# Minibinder design against a UspA domain-containing protein

The target is a bacterial UspA domain-containing protein.

Target sequence: MDLNILFILSGQSNFNKDMLESLMPFIKSTKSSLFFTYIVEVPLKYPIDSEDKDLSQDYSIAEKILKDFQRDINLNKIPSNQTSSAFYRARDLSSGIIGVAKEKQSNLIIIPELIIGLRSTESPYFSLRKIISKLGASIMIWQGED

Starting minibinder sequence: MKKKKLYISNNKELNLEEIEKLLGRPLTELEKFILKIAEEAPGVTVFPPPPEGDKEYYEFIKEEIEKL

Modelled complex:
Amino acid sequence: MDLNILFILSGQSNFNKDMLESLMPFIKSTKSSLFFTYIVEVPLKYPIDSEDKDLSQDYSIAEKILKDFQRDINLNKIPSNQTSSAFYRARDLSSGIIGVAKEKQSNLIIIPELIIGLRSTESPYFSLRKIISKLGASIMIWQGED
Amino acid sequence: MKKKKLYISNNKELNLEEIEKLLGRPLTELEKFILKIAEEAPGVTVFPPPPEGDKEYYEFIKEEIEKL
């Protein structure tokens, strides 16, 4: 089975590392392509493509999250021809995930439980409902231990 | 205390036939594959895509999300 996986990263690099390591046997046992991303929410007062200094720290954090995860990918010997990444700008988490999943034609989307309640002013159900209803992909919630 | 790892369904007695009954449709081969792998992976919950407009599936999803 060929999986086209979208990994949604949290703002906590150690949590992302734990998620990857927990799912590593699954990833290595399948012929899969991996796209990993971090969604940066851009407030409405800025254009979606804004380079305002007020946003520069958010973009730097996103870049660091991607770099940390790429290091984890490399340390776990996942082939580079199976992975790619970018951070994405969106107005909210669910819209960002939907846009990336459609662009990448993902059939499995992995979402860390950590971000479901932290990054939305709506209830977690409403955000996941949008994602599930708009995509023909399976949604996997990784809940972590400890 | 952090949550314990969860498997494919909060109802531990659900098998593939029971999941298909809840969805109101057969699972595709890809969906079966994902669910089998999720059964072996620690700490995951998987939601296959619903048939359009299935209110019972959306209520099931709401309940499962609130348990997270």

All structures and binding effects described here are computed predictions, and none has been measured.

## 1. V44L and L68V

If V44L and L68V are introduced into the binder, binding is predicted to weaken. V44, on the binder's strand, rests against target M140 and W142, while the terminal L68 only grazes the target. The candidate cannot be placed reliably and is dropped. Leucine is longer and favors strands less than valine, which may matter at 44, but the mutations are not tested separately.

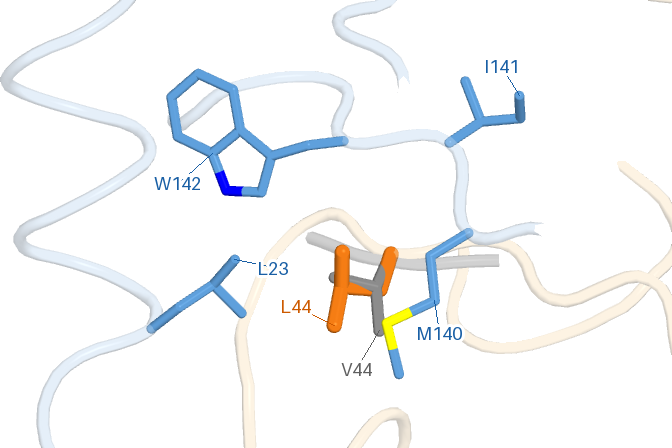
V44L near target M140 and W142, with the old side chain in gray, the new one in orange and target residues in blue. Here and below, any dashes link polar atoms that lie close in one sampled model; the description keeps to bonds found in a majority of the models.

## 2. I37V and Y58F

For I37V with Y58F, the predicted binding call is essentially unchanged. On the binder's second helix, the smaller V37 still reaches target F26. On the third, F58 keeps tyrosine's packing against target R129 and S133 and adds I132. Both trims appear tolerable, but the starting design stays.

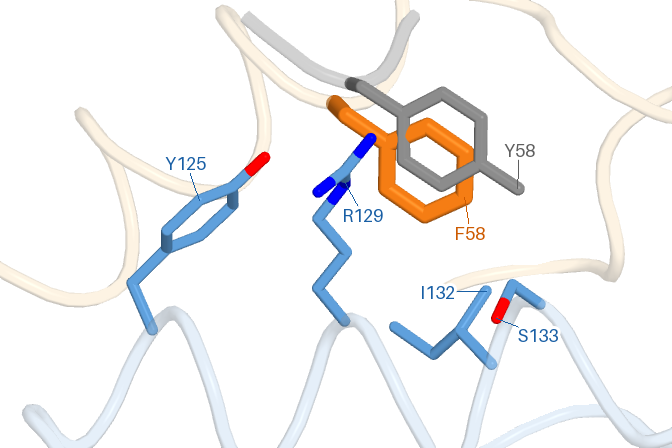
Y58F beside target R129, I132 and S133.

## 3. V44S and V46M

Together, V44S and V46M disfavor binding in the prediction. Both valines sit on the binder's strand and cover target M140, with V44 also meeting W142. Serine gives up nonpolar surface, and methionine replaces a compact branch with a flexible chain. Either could explain why the modelled complex becomes uncertain, and neither is kept.

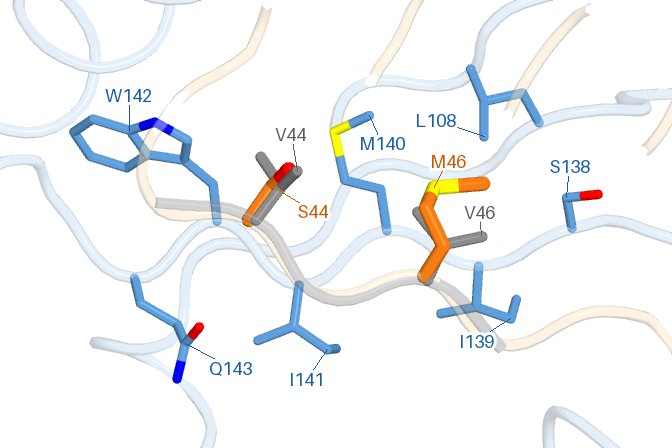
V44S and V46M along target residues S138 to Q143.

## 4. L30F and F33W

The L30F, F33W variant is expected to bind less tightly than the best design so far. These second-helix residues share target M1 and L3, with L30 also reaching target N107 and F33 reaching target T30. No dependable binding arrangement emerges for the candidate, perhaps because enlarging both neighbors crowds the patch. It is set aside.

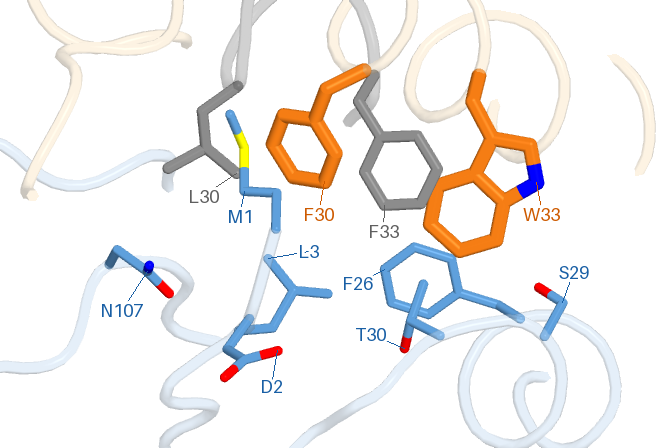
L30F and F33W near target M1, L3, T30 and N107.

## 5. I37K and I61V

With I37K and I61V, predicted binding improves. K37 keeps isoleucine's contact with target F26 and extends to S29, plausibly because lysine offers a long nonpolar stem while its charge stays in water. V61, on the third helix, still meets target I132.

Elsewhere, binder I65 gains target I141, while binder F33, I34 and F47 lose target L3, S138 and I132, respectively. Neither mutation can claim the gain alone, and both carry forward in the new best design so far.

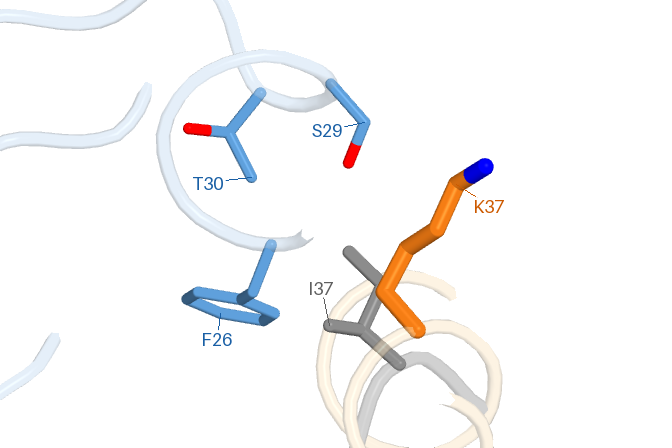
I37K beside target F26, S29 and T30.

## 6. L6F and Y58E

The computed call for L6F with Y58E is about level with the best design so far. Binder Y58 now hydrogen-bonds to target E122 and lies against R129. Glutamate loses that hydrogen bond but adds a salt bridge to R129, possibly an even trade. In the binder's opening loop, F6 loses leucine's faint contact with target Q143. Neither mutation is adopted.

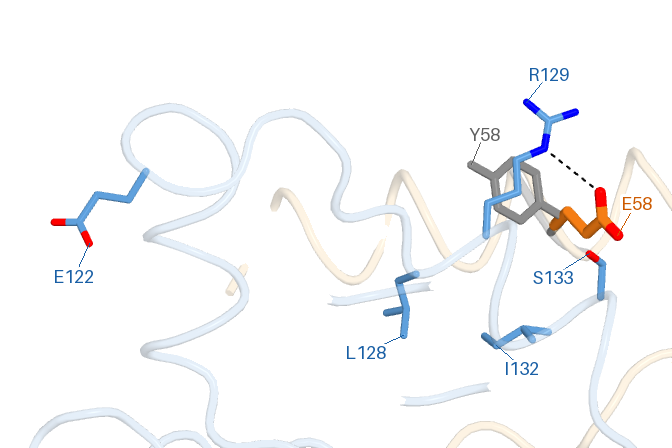
Y58E near target E122 and R129.

## 7. F47Y and P49W

F47Y and P49W strongly disfavor binding in the model. Binder F47 pairs its backbone with target I139 and sets its ring against I141, while P49 lies on target G136, A137 and S138. Tyrosine brings a hydroxyl to a nonpolar contact, and tryptophan puts a bulky ring where proline fits closely. Either might be why the candidate has no trustworthy placement. It is discarded.

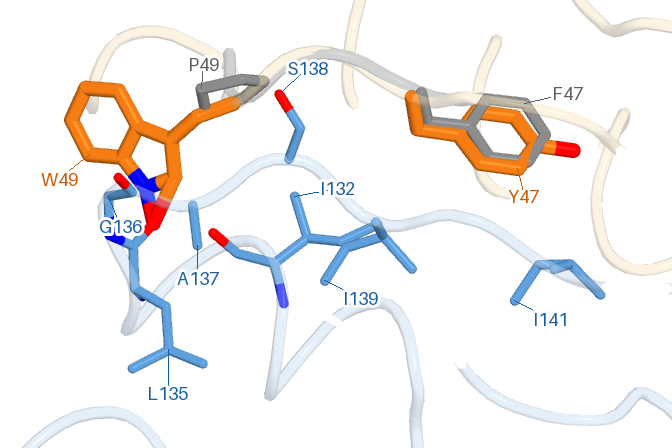
F47Y and P49W along target G136 to I141.

## 8. K5G and A38V

The K5G, A38V variant should, by prediction, bind much less tightly. Binder K5 has no lasting target contact, and A38 on the second helix only brushes target F26 and M140. The candidate's position on the target is unresolved, and it is not kept. The old contacts explain little, though valine could crowd a tight space or glycine could loosen the binder's opening loop.

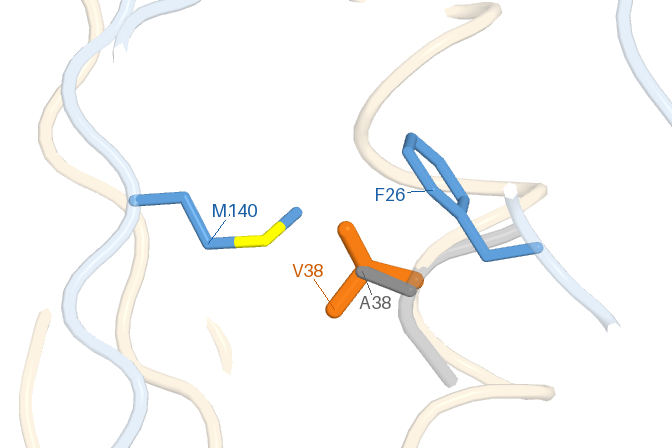
A38V near target F26 and M140.

## 9. K2S and L30K

If the binder takes K2S and L30K, predicted binding stays about the same. Position 2 makes no consistent contact either way. K30 keeps leucine's packing on target M1 and L3 but loses N107, suggesting that lysine's stem can do much of the same job. Binder F33 regains target L3, and binder L68 loses E113. The best design so far stands.

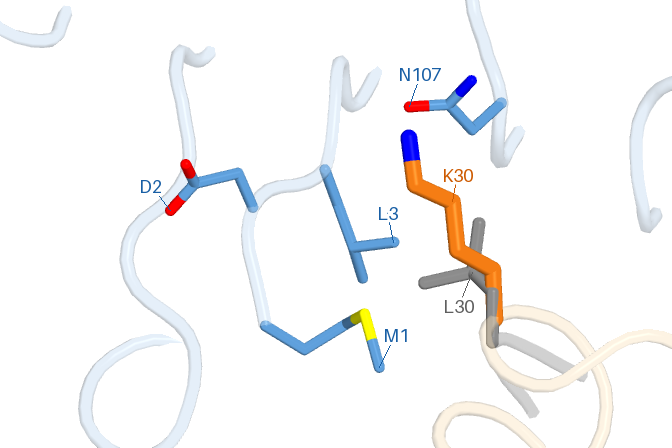
L30K near target M1, D2, L3 and N107.

## 10. K37V and L68N

For K37V with L68N, the predicted call is weaker binding. Binder V37 holds target F26 but no longer reaches S29. At the binder's end, L68 rests on target E113, I141 and Q143, whereas the polar N68 only skims E113. These losses may outweigh a new contact between binder V61 and target L128. K37 and L68 are retained.

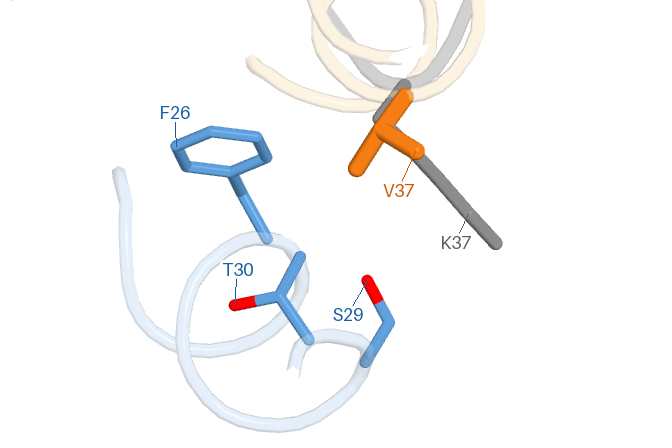
K37V beside target F26, S29 and T30.

## 11. F47Y and P49V

F47Y paired with P49V is computed to disfavor binding heavily. The binder positions facing target I141 and G136 to S138 change again, and again no reliable complex results. Valine is far smaller than tryptophan, so bulk at 49 is unlikely to be the whole explanation. This candidate and candidate 7 both add the hydroxyl and remove proline's rigidity, leaving either as a possible cause. The pair is dropped.

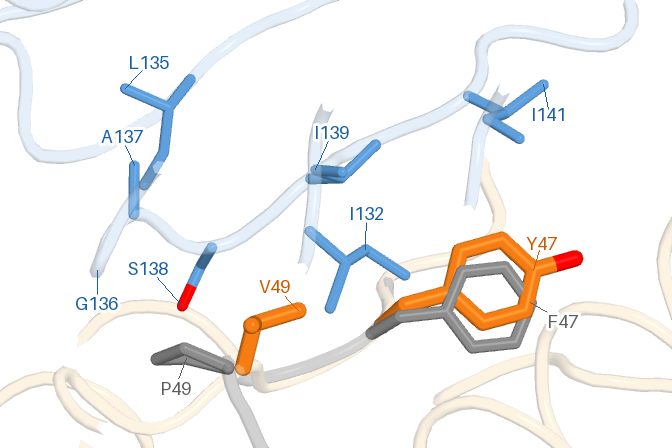
F47Y and P49V along target G136 to I141.

## 12. E29R, L30Y and F47P

The E29R, L30Y, F47P variant is expected to bind far less tightly. Binder E29 lies at the edge of target M1, and L30 covers M1, L3 and N107. The candidate has no clear bound position and is rejected. F47P is a plausible cause, since proline lacks the backbone NH used in strand pairing and could disrupt the link to target I139. The charge reversal at 29 and the larger ring at 30 may also contribute.

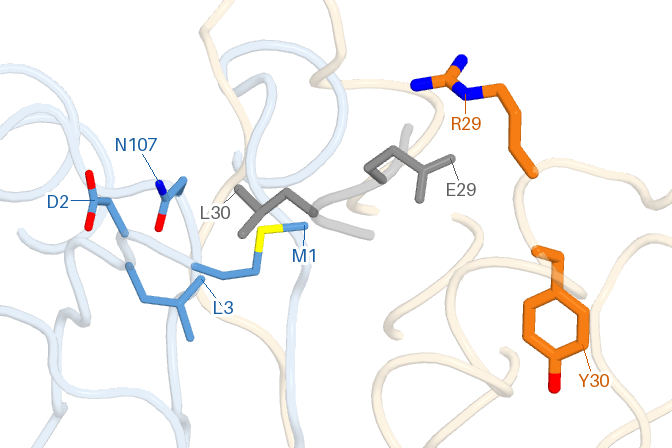
E29R and L30Y near target M1, D2, L3 and N107, with the variant laid onto the earlier design's pose.

## 13. K3P and P48F

Introducing K3P and P48F leaves predicted binding roughly where it was. In the binder's loops, P3 gives up lysine's contact with target Q143 and only grazes D146, while F48 turns a faint contact with target S138 into real packing. Binder F47 regains target I132, but binder P49, P50 and I65 lose S138, I132 and I141, respectively. Gains and losses seem to cancel, and neither mutation is kept.

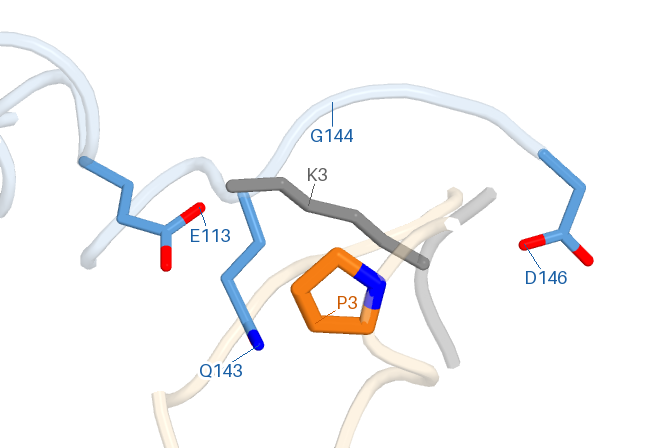
K3P near target Q143 and D146.

## 14. L30K and D54N

For L30K with D54N, the computed call is improved binding. Binder K30 packs against target M1 and L3 and this time also hydrogen-bonds to the backbone of target D2. Loop position 54 stays out of steady contact. On the third helix, K62 gains target Y125, and I65 trades target I141 for P124.

Because L30K is neutral alongside K2S, it cannot simply take the credit. D54N may help indirectly by removing a negative charge near an acidic target. Both carry forward.

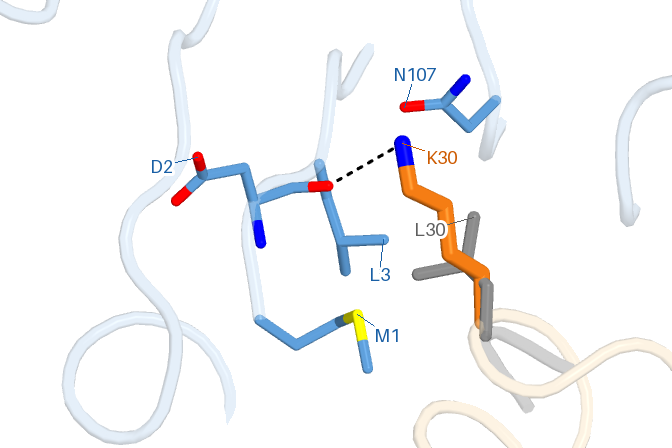
L30K beside target M1, D2 and L3.

## 15. E31A and P48D

E31A and P48D together strongly disfavor predicted binding. Binder position 31 stays on the fringe of target S138, while D48 forms a hydrogen bond to it. Binder F47 and Y58 gain target I132 and S133, but binder P50, K62 and I65 lose I132, Y125 and P124, respectively. These shifts do not readily explain so large a drop, though aspartate may be costly to shield from water here. The candidate is discarded.

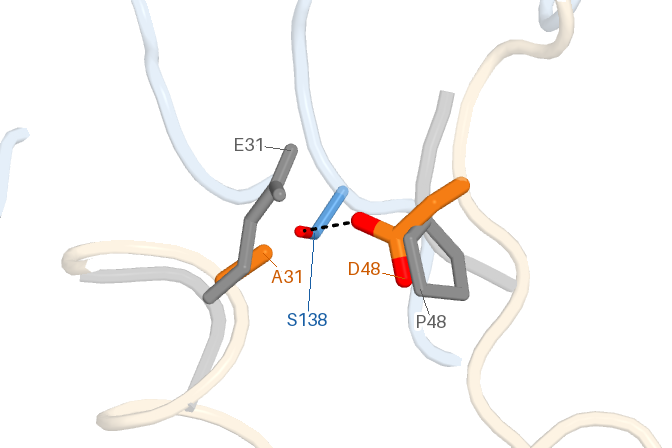
E31A and P48D around target S138.

## 16. L6S, A41T and P51K

The L6S, A41T, P51K variant is predicted to bind more tightly. All are binder loop positions, and only 41 touches the target, with threonine lightly meeting F26 as well as alanine's partner L23. Binder Y58 gains target S133, while binder K62 and I65 lose Y125 and P124, so those contacts appear dispensable. The contacts offer no clear reason for the gain. All the mutations carry forward.

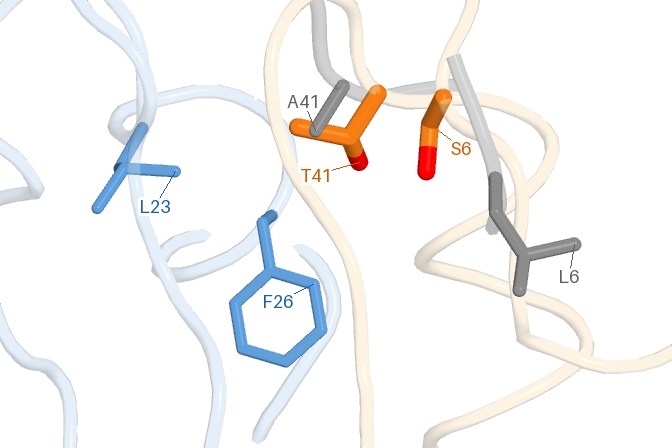
L6S and A41T, with target L23 and F26.

## 17. E31Q and E66K

If E31Q and E66K are introduced, modelled binding improves. On the binder's second helix, Q31 keeps a light touch on target S138 and adds one on G136. Position 66, on the third helix, has no persistent contact before or after. Both mutations make the binder less negative, which may suit the acidic target, although neither is isolated. The candidate becomes the best design so far.

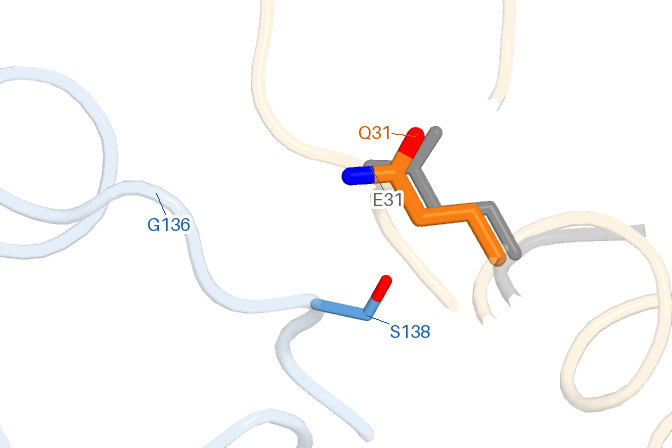
E31Q near target G136 and S138.

## 18. I34T and T45W

For I34T with T45W, the predicted call is much weaker binding. On the binder's second helix, the smaller, more polar T34 keeps target L108 but loses L3. On the strand, W45 preserves backbone pairing with target I141 but loses threonine's side-chain and backbone hydrogen bonds to Q143. Either loss could account for the drop, and neither mutation is kept.

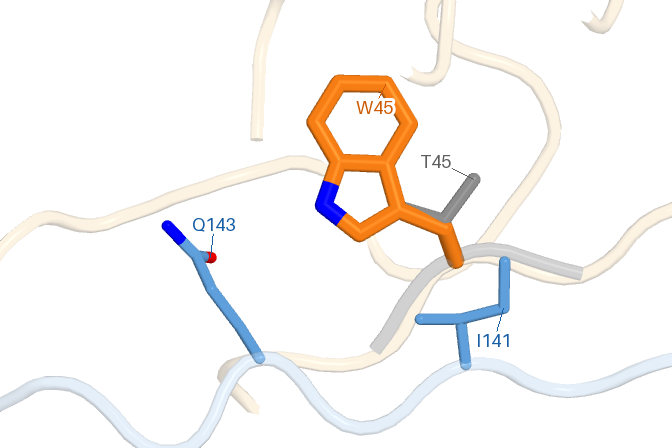
T45W beside target I141 and Q143.

## The final design

Candidate 17 is the best overall, with a confidently modelled interface and far better predicted binding than the start. It carries L6S, L30K, E31Q, I37K, A41T, P51K, D54N, I61V and E66K.

Final sequence: MKKKKSYISNNKELNLEEIEKLLGRPLTEKQKFILKKAEETPGVTVFPPPKEGNKEYYEFVKEEIKKL

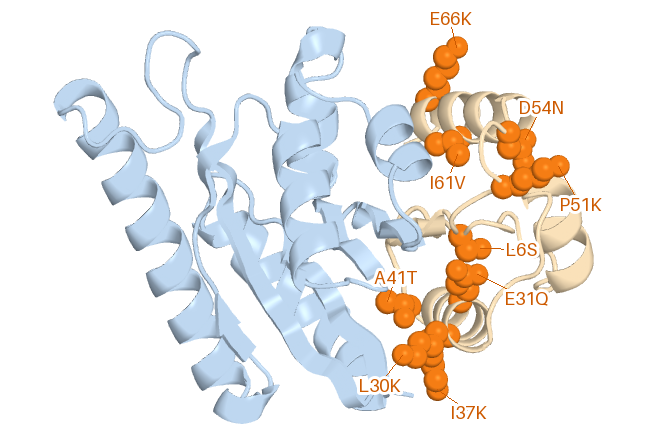
The whole final complex, with the target in pale blue, the binder in pale orange and side chains that differ from the start as orange spheres.

## What this target wants from a binder

The predictions favor a binder strand whose backbone, through G43, T45 and F47, pairs with target Q143, I141 and I139. Compact valines at binder 44 and 46 cover target M140, and threonine at 45 hydrogen-bonds to Q143. Phenylalanine at 47 meets target L128, I132 and I141, followed by prolines at 49 and 50 against G136 to S138 and I132.

On the binder's second helix, the favored arrangement is nonpolar F33 and I34 over target L3, flanked by lysines at 30 and 37 that reach target M1 and D2, and F26 and S29. Binder V61, I65 and L68 supply nonpolar cover around target L128, I132 and I141. Position 58, facing target R129, appears to accept tyrosine, phenylalanine or glutamate.

Every predicted improvement also makes the binder less negative, though that alone does not guarantee a gain. The predictions argue against replacing residues from 44 to 47 or P49, placing aromatics at 30, enlarging A38, putting aspartate at 48, or making 34 or 68 small and polar. Since mutations always come in groups, these cautions rest on combinations rather than single substitutions.